The site on this bacterial pyridoxamine 5'-phosphate oxidase N-terminal domain-containing protein poses a mixed chemical problem. A strand bearing tryptophans runs among charged residues and partly nonpolar loops, and any partner must compensate for the water it strips from polar groups while fitting the hydrophobic surface between them. The candidate here is a 64-residue minibinder. All structures and binding effects described are computed, and none has been measured in the laboratory.

Target sequence: MFGLARSGVLATHGEHGFPHLVPIVFGVVDDDTIVTAVDHKPKTSSNLVRLKNIARNPLVSVLVNDYHEDWSTLWWARADGIATVTNQIEERLAASLVHRYEDYSNTPPVGPWITIRVERWSGWSADTARLHVREDPA

Starting binder: EEEVIKVSSAGFRLLIRYILNSGPTSYEFYKEDGRYFFKFDKHVFELTKEQYRALRRMFFRFRQ

Computed backbone of the complex, before any changes:
Amino acid sequence: MFGLARSGVLATHGEHGFPHLVPIVFGVVDDDTIVTAVDHKPKTSSNLVRLKNIARNPLVSVLVNDYHEDWSTLWWARADGIATVTNQIEERLAASLVHRYEDYSNTPPVGPWITIRVERWSGWSADTARLHVREDPA
Amino acid sequence: EEEVIKVSSAGFRLLIRYILNSGPTSYEFYKEDGRYFFKFDKHVFELTKEQYRALRRMFFRFRQ
């Protein structure tokens, strides 16, 4: 379910104790790593806030869900991890993000990059029978 | 202290059946000291790295 989500919410430790929440698009890499880039299209102060928050406290979460009126199909998933901000990123990690989105494939982001090393994956599902099943040999 | 259930190869198929027959449920995946854990319902399962990655893929990555 996390891998199917096209957007999520990045939570960082906000100034004065308030949580700070912003929408992100992201890629996922096999080593429990989430990659996102700071969206630079508008020169907004909100882009700087998430970077300042991560510098102050690198513990972050990413929440994904997908709302449907059929509530038996509802789910959410959350990754909790440690964020690092860099101006450059390994090509393999960048590809995990860039290849998921047409706009990024056309105009790759230039950074900064946020890389999250996930320590804990959590979730809830209304109906676990909808999970992708690959029957493994016993 | 929570009881940890080690999962054999045969036990992994039973665990998958248990998961798929459950109603609304929360779950967690985490690593600790090189060991791999999956919390589901009120149980903690210790998995091999391969079982952990396979099960996590089932929960967090779907094909369209």
């Amino acid at each position: 379910m996390f891998g199917l989500a096209r957007s999520g919410v990045l939570a960082t430790h906000g100034e004065h104790g308030f949580p700070h929440l912003v929408p992100i698009v992201f890629g996922v890499v096999d080593d429990d790593t989430i990659v996102t880039a700071v969206d630079h299209k508008p020169k907004t102060s909100s882009n700087l806030v998430r970077l300042k928050n991560i510098a102050r406290n690198p513990l972050v979460s990413v929440l994904v869900n997908d709302y449907h009126e059929d509530w038996s199909t509802l789910w959410w998933a959350r990754a909790d991890g440690i964020a690092t901000v860099t101006n450059q990123i390994e090509e393999r990690l960048a590809a995990s993000l860039v290849h998921r989105y047409e706009d990024y494939s056309n105009t790759p982001p230039v950074g900064p990059w946020i890389t999250i090393r996930v320590e804990r994956w959590s979730g809830w599902s209304a109906d676990t029978a909808r999970l992708h099943v690959r029957e493994d040999p016993a | 202290e929570e009881e940890v259930i080690k999962v054999s190869s045969a036990g992994f198929r039973l665990l998958i059946r248990y998961i798929l027959n459950s109603g609304p449920t929360s779950y967690e995946f985490y690593k600790e000291d090189g060991r791999y854990f999956f919390k589901f319902d009120k149980h903690v399962f210790e998995l091999t790295k391969e079982q952990y990655r396979a099960l996590r893929r089932m929960f967090f990555r779907f094909r369209q």

Each round applies one or more swaps of binder residues to the reference, meaning the best design so far. In the starting model, the binder's first strand pairs with target W121, G123 and S125, its first helix ends near target T128, and its second helix meets the target's N-terminus.

## Round 1: positions 53, 59 and 62

On a quick computational pass, R53->D, F59->L and F62->Y seem to hurt binding. Binder L59 still rests against target L131 but loses the backbone hydrogen bond to target M1, while binder D53 and Y62 offer little contact. The salt bridge from binder R56 to target D32 also disappears. The second helix appears to loosen, though no single swap can be blamed.

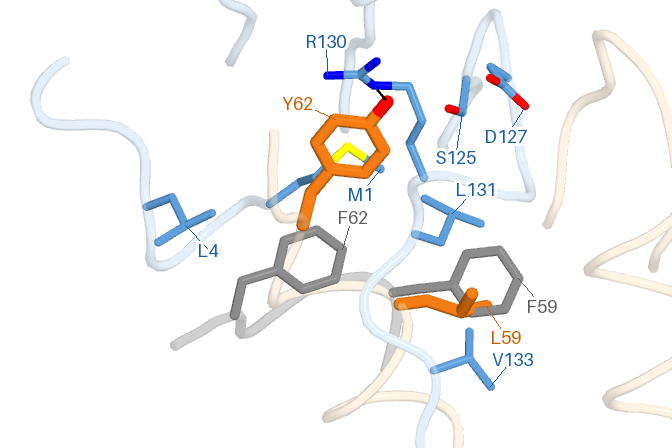
F62->Y and F59->L near target M1, L4 and L131, with the old binder laid onto the new pose, old side chains gray, new ones orange and target residues blue. Each close-up shows one of several predicted models, with close polar atoms joined by dashes; the description keeps to bonds found in a majority of the models.

## Round 2: positions 25, 30 and 53

When T25->R, Y30->H and R53->M are applied, predicted binding should persist about unchanged. Binder residue 25 keeps its bond to target S125, which involves only backbone atoms. Binder H30 settles against target R120 and binder M53 reaches target D31, but these additions bring no net benefit, and the reference stands.

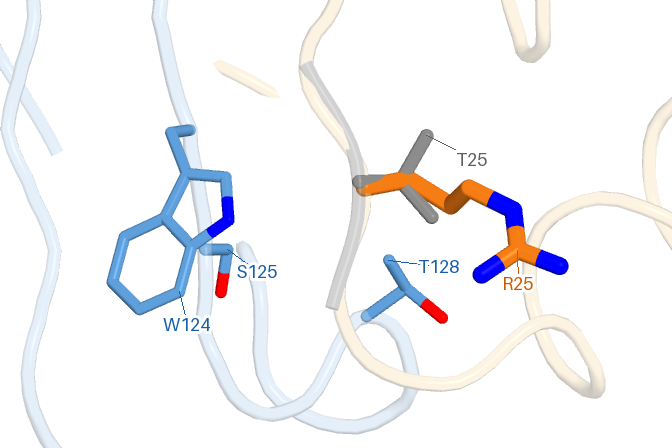
T25->R beside target W124, S125 and T128.

## Round 3: position 40

When F40->H is introduced into the reference, predicted binding holds steady. The phenylalanine, on the binder's second strand, only grazes target T128, and the histidine has no lasting contact, so little seems to be at stake. F40 is retained.

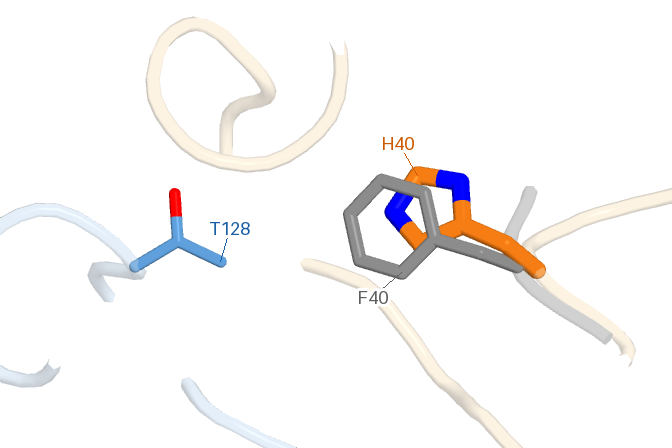
F40->H with target T128.

## Round 4: positions 26 and 60

S26->T and F60->L seem to help binding in the model, and both enter the reference. On the binder's first strand, threonine adds a methyl group and lies against target W124, which serine only brushed. In the second helix, leucine gives up contact with target A77 and S122 but keeps F2 and W121, while binder F62 moves onto target F2 and G3. Threonine's preference for strands or the room freed by leucine could be responsible.

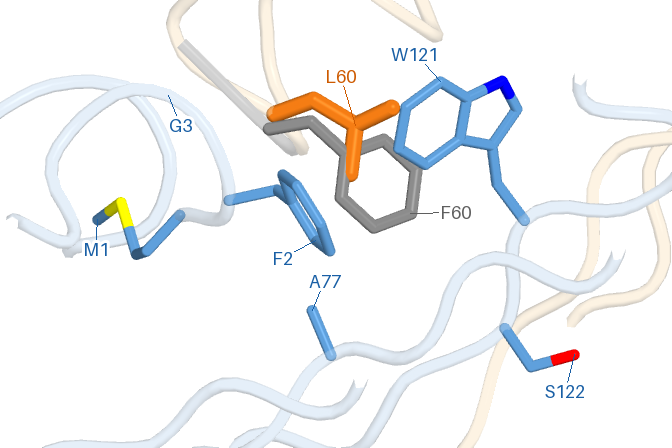
F60->L among target M1, F2, G3, A77, W121 and S122.

## Round 5: position 20

With L20->K applied, binding is expected to remain much the same. Leucine in the binder's first helix skims target T128, A129 and H132, whereas lysine leans on target V133, presumably through its aliphatic stem. The exchange looks even and is not adopted.

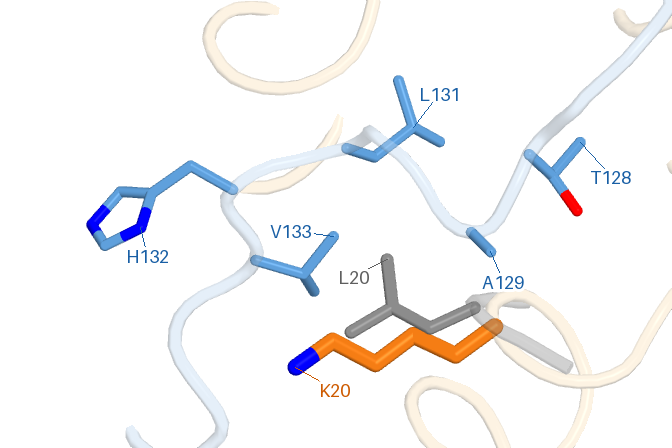
L20->K near target T128, A129, H132 and V133.

## Round 6: position 19

When I19->R is introduced, predicted binding declines, and the swap is dropped. This first-helix position loses its backbone hydrogen bond to target T128, and the binder shifts. The bond from binder S22 to the same threonine also goes, as does the salt bridge between binder E28 and target R120. Isoleucine may therefore help position the backbone.

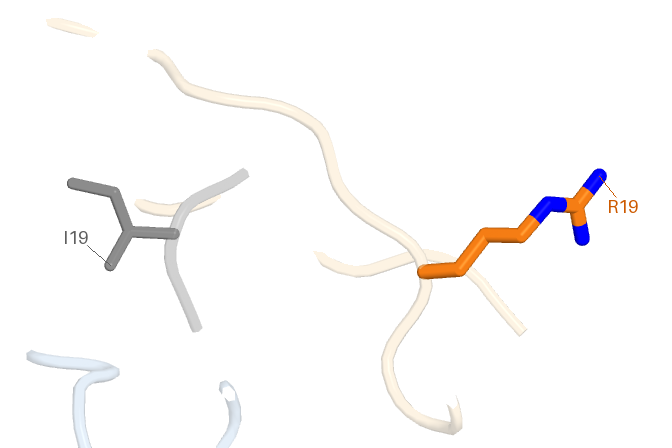
I19->R, with the old binder laid onto the new pose and no target residue close enough to draw.

## Round 7: positions 20, 25 and 61

A quick calculation suggests that L20->K, T25->A and R61->G help binding, and all three are carried forward. Binder K20 lightly touches target T128 and A129, and binder A25 preserves the backbone pairing with target S125. In the binder's tail, glycine sheds most of arginine's contact with target M1 and L4. These contacts do not explain the gain, although glycine might let the tail turn more easily.

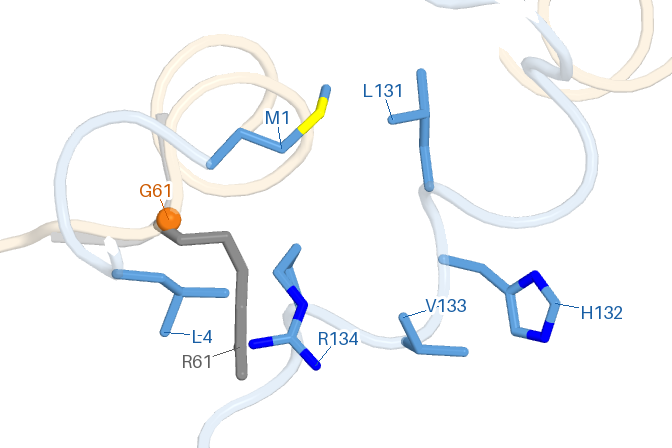
R61->G near target M1, L4 and L131 to R134.

## Round 8: positions 25, 29 and 56

When A25->E, F29->P and R56->K are applied, predicted binding weakens drastically, and the binder can no longer be placed reliably. In the reference, which stands, binder F29 makes a backbone hydrogen bond with target W121, and binder R56 bridges to target D31 and D32. Proline lacks an amide hydrogen and fits strands poorly, making it a plausible but unproven cause.

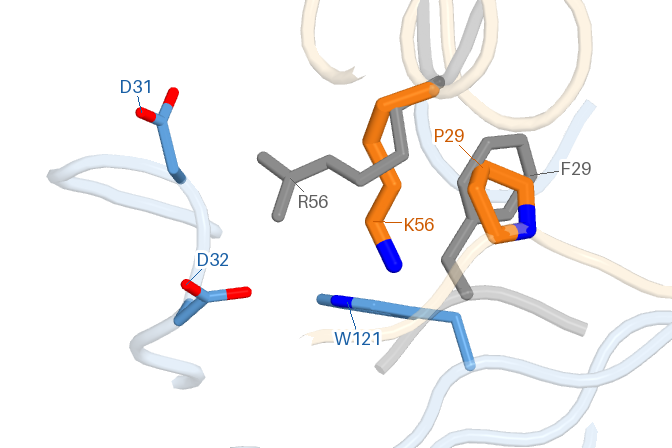
R56->K and F29->P near target D31, D32 and W121, with the variant laid onto the earlier design's pose.

## Round 9: positions 20, 25 and 59

Once K20->S, A25->K and F59->A are introduced, modelled binding declines, so none is kept. Binder S20 gains a hydrogen bond to target H132, and binder K25 reaches target T128. However, binder A59 trades the ring's packing against target L131 for a backbone bond, and binder M58 leaves that leucine too. The lost hydrophobic cover probably outweighs the new contacts.

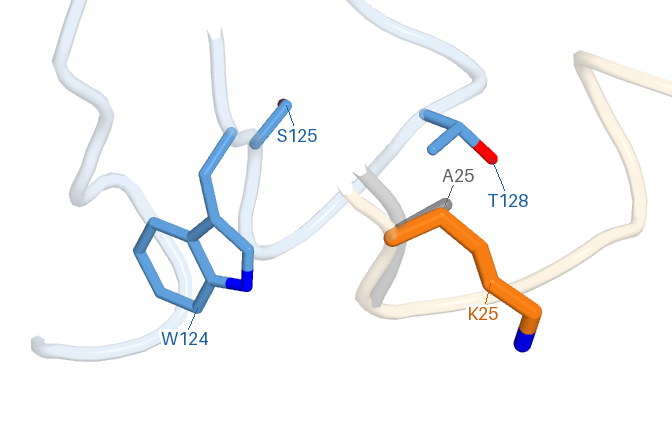
A25->K beside target W124, S125 and T128.

## Round 10: positions 20, 31 and 62

K20->L, K31->R and F62->L seem binding-neutral in the calculation. Binder residue 20 remains peripheral, and binder R31 conserves the salt bridge to target D32. In the tail, leucine still covers target V28 and W121, though no longer F2 and G3. The chemistry is largely preserved, and the reference is unchanged.

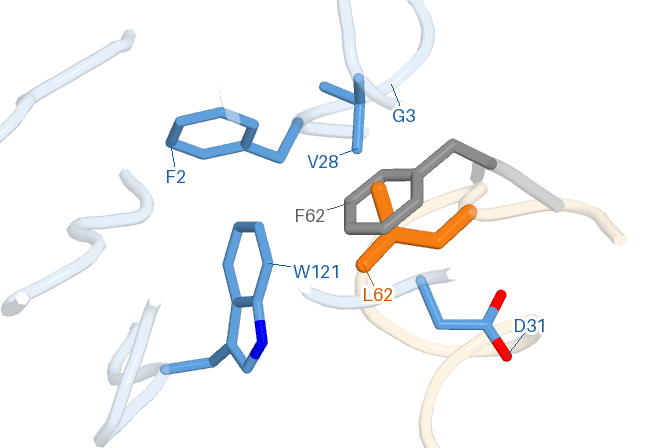
F62->L among target F2, G3, V28, D31 and W121.

## Round 11: positions 24, 28 and 29

With P24->E, E28->V and F29->Y applied, binding is expected to weaken, and the set is discarded. Binder E24, in the loop before the first strand, adds hydrogen bonds to target W124 and A126, while binder Y29 meets target W121 as phenylalanine did. Binder V28 touches target R120 but cannot form glutamate's salt bridge, a possible source of the loss.

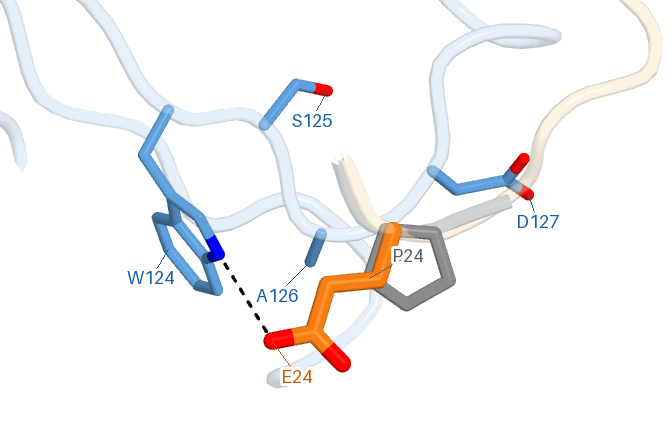
P24->E alongside target W124, S125, A126 and D127.

## Round 12: positions 29 and 56

When F29->R and R56->K are introduced into the reference, predicted binding falls steeply, and neither is retained. Binder R29 keeps the backbone bond to target W121 but no longer lies against its side chain. It pairs instead with target D32, which loses its bridges to binder residues 31 and 56. Both the missing ring and the rearranged charges may matter. R56->K also features in round 8, so its share remains unresolved.

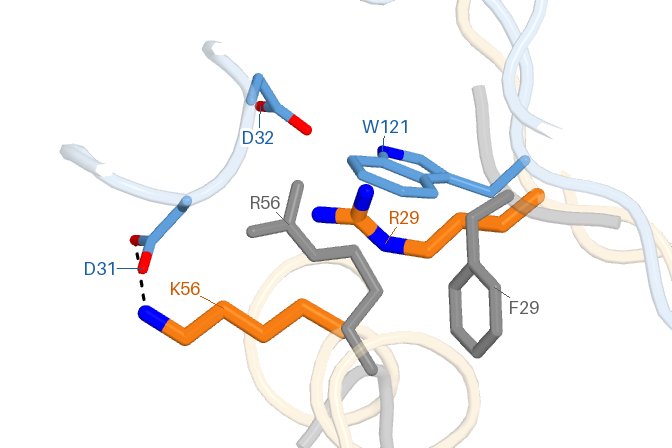
F29->R and R56->K with target D31, D32 and W121.

## Round 13: positions 24, 53 and 63

On a quick pass, P24->R, R53->I and R63->E are predicted to be about neutral, leaving the reference in place. Binder R24 and G23 gain backbone bonds to target A126 and T128, respectively. Binder I53 forfeits a salt bridge to target D31, which binder R57 takes up, and binder E63 stays clear of the interface. Bridges to target D32 are lost, so gains and losses may cancel.

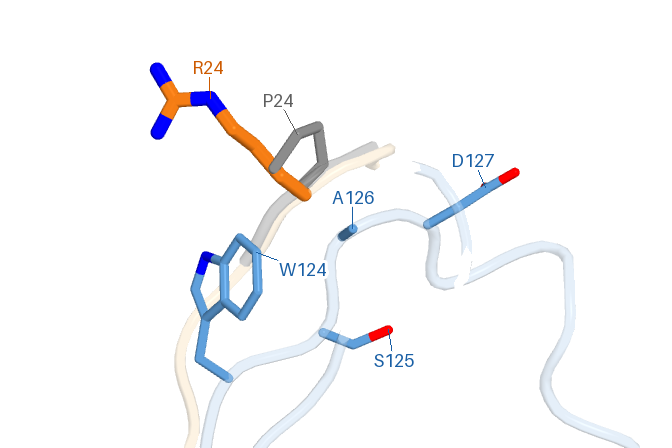
P24->R alongside target W124, S125, A126 and D127.

## Round 14: position 24

When P24->A is applied alone, binding is predicted to strengthen, and this variant becomes the reference. Alanine gives up proline's contact with target W124 but forms a backbone hydrogen bond with target A126, while binder G23 bonds to target T128. Removing the proline ring frees an amide and plausibly extends the strand pairing. Glutamate and arginine make the same bonds in rounds 11 and 13, where their charges or the accompanying swaps may mask the benefit.

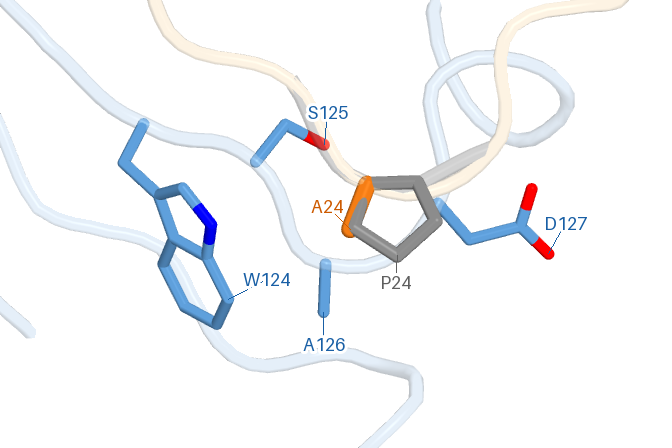
P24->A alongside target W124, S125, A126 and D127.

## Round 15: positions 30 and 60

When Y30->I and L60->S are introduced, computed binding drops sharply, and the pair is rejected. Binder I30 rests on target R120 as tyrosine did. Binder S60 keeps its backbone bonds to the target's N-terminus but loses the packing against target F2 and W121, and binder F62 also leaves W121. A small polar side chain seems ill suited between these aromatic rings.

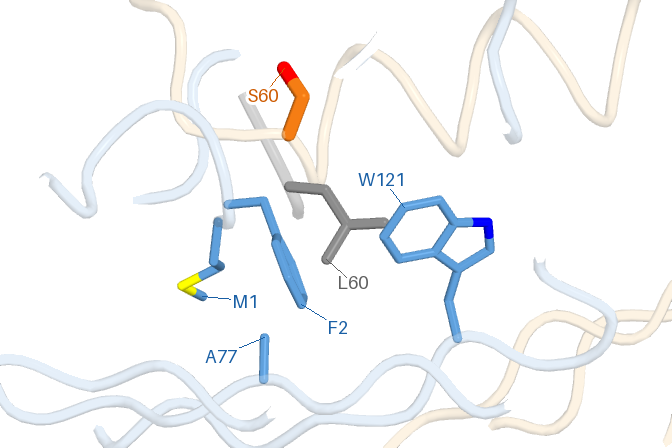
L60->S among target M1, F2, A77 and W121.

## Round 16: position 60

L60->V by itself seems to hurt binding severely in the model, so leucine stays. Valine still touches target W121 but loses F2, and its backbone bonding to the target's N-terminus shrinks to G3. Salt bridges from binder K31, R53 and R56 also break. Hydrophobicity alone appears insufficient, perhaps because valine is shorter and its beta-branching suits a helix less well.

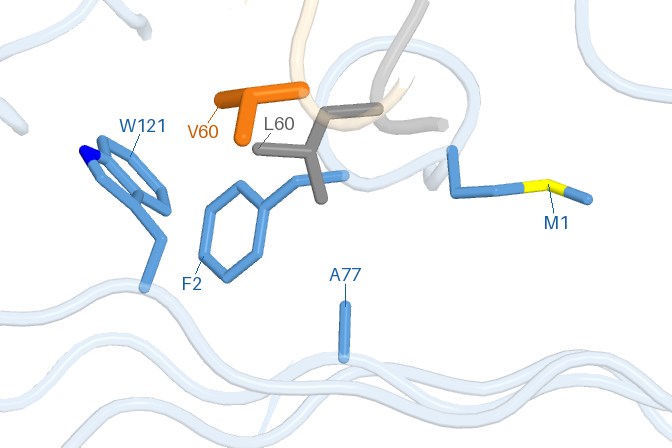
L60->V among target M1, F2, A77 and W121.

## Round 17: position 19

With I19->N applied, binding is expected to weaken greatly, and isoleucine is kept. As with arginine, the backbone bond to target T128 vanishes and the binder moves. Binder Y27 parts from target S122 and W124, a loss that a new bond from binder Y52 to target D32 apparently cannot offset. Both polar replacements thus suggest a structural role for the nonpolar side chain.

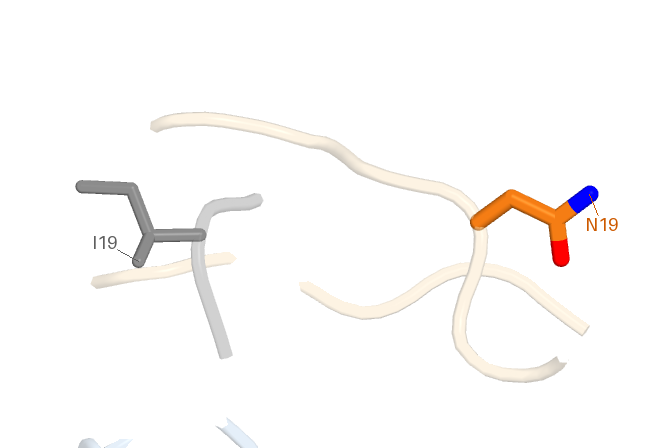
I19->N, with the old binder laid onto the new pose and no target residue near enough to show.

## Round 18: positions 59 and 60

When F59->Y and L60->M are introduced into the reference, predicted binding declines, and neither is adopted. Binder Y59 stays on target L131, but binder M58 no longer nestles against target L131 and V133. Binder M60 covers target W121 without packing against F2, echoing valine, although either swap could contribute.

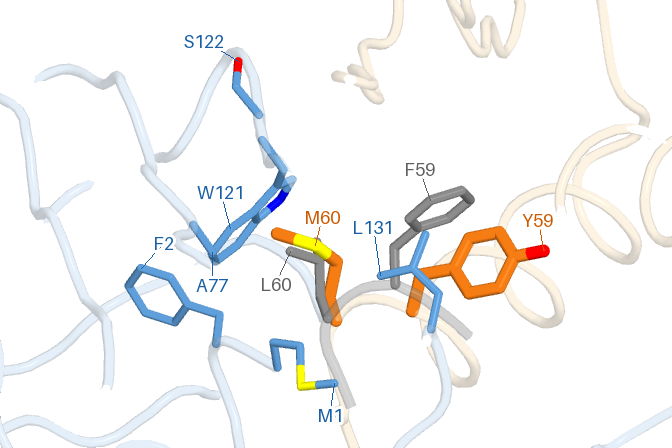
L60->M and F59->Y near target M1, F2, W121 and L131.

## What the predictions favor

The best design is the reference from round 14, which carries L20->K, P24->A, T25->A, S26->T, F60->L and R61->G. It is predicted to bind far better than the starting binder, and its interface is modelled with confidence.

Final binder: EEEVIKVSSAGFRLLIRYIKNSGAATYEFYKEDGRYFFKFDKHVFELTKEQYRALRRMFLGFRQ

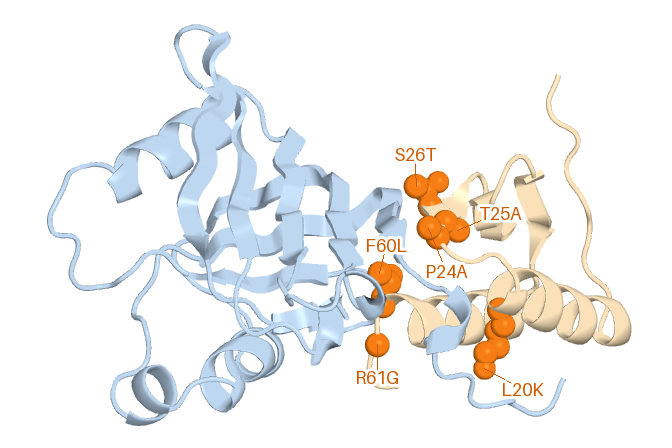
The whole final complex, with the target pale blue, the binder pale orange and side chains that differ from the start as orange spheres.

The predictions favor a binder that pairs its backbone along target W121 to T128, using binder residues 23 to 29. Alanine serves at binder positions 24 and 25, threonine at 26 meets target W124, and an aromatic ring at binder position 29 covers target W121. Complementary charges flank this pairing, with binder E28 facing target R120, and binder K31, R53 and R56 facing target D31 and D32.

They also favor well-fitted hydrophobic side chains: binder L60 reaching both target F2 and W121, binder F62 beside it, binder M58 and F59 over target L131, and isoleucine at binder position 19. Binder positions 20 and 40 appear more tolerant. The clearest things to avoid in the binder are polar residues at 19, valine at 60 and proline at 24. Combined swaps argue, less directly, against proline or arginine at 29, serine or methionine at 60, smaller side chains at 59 and loss of the acid at 28.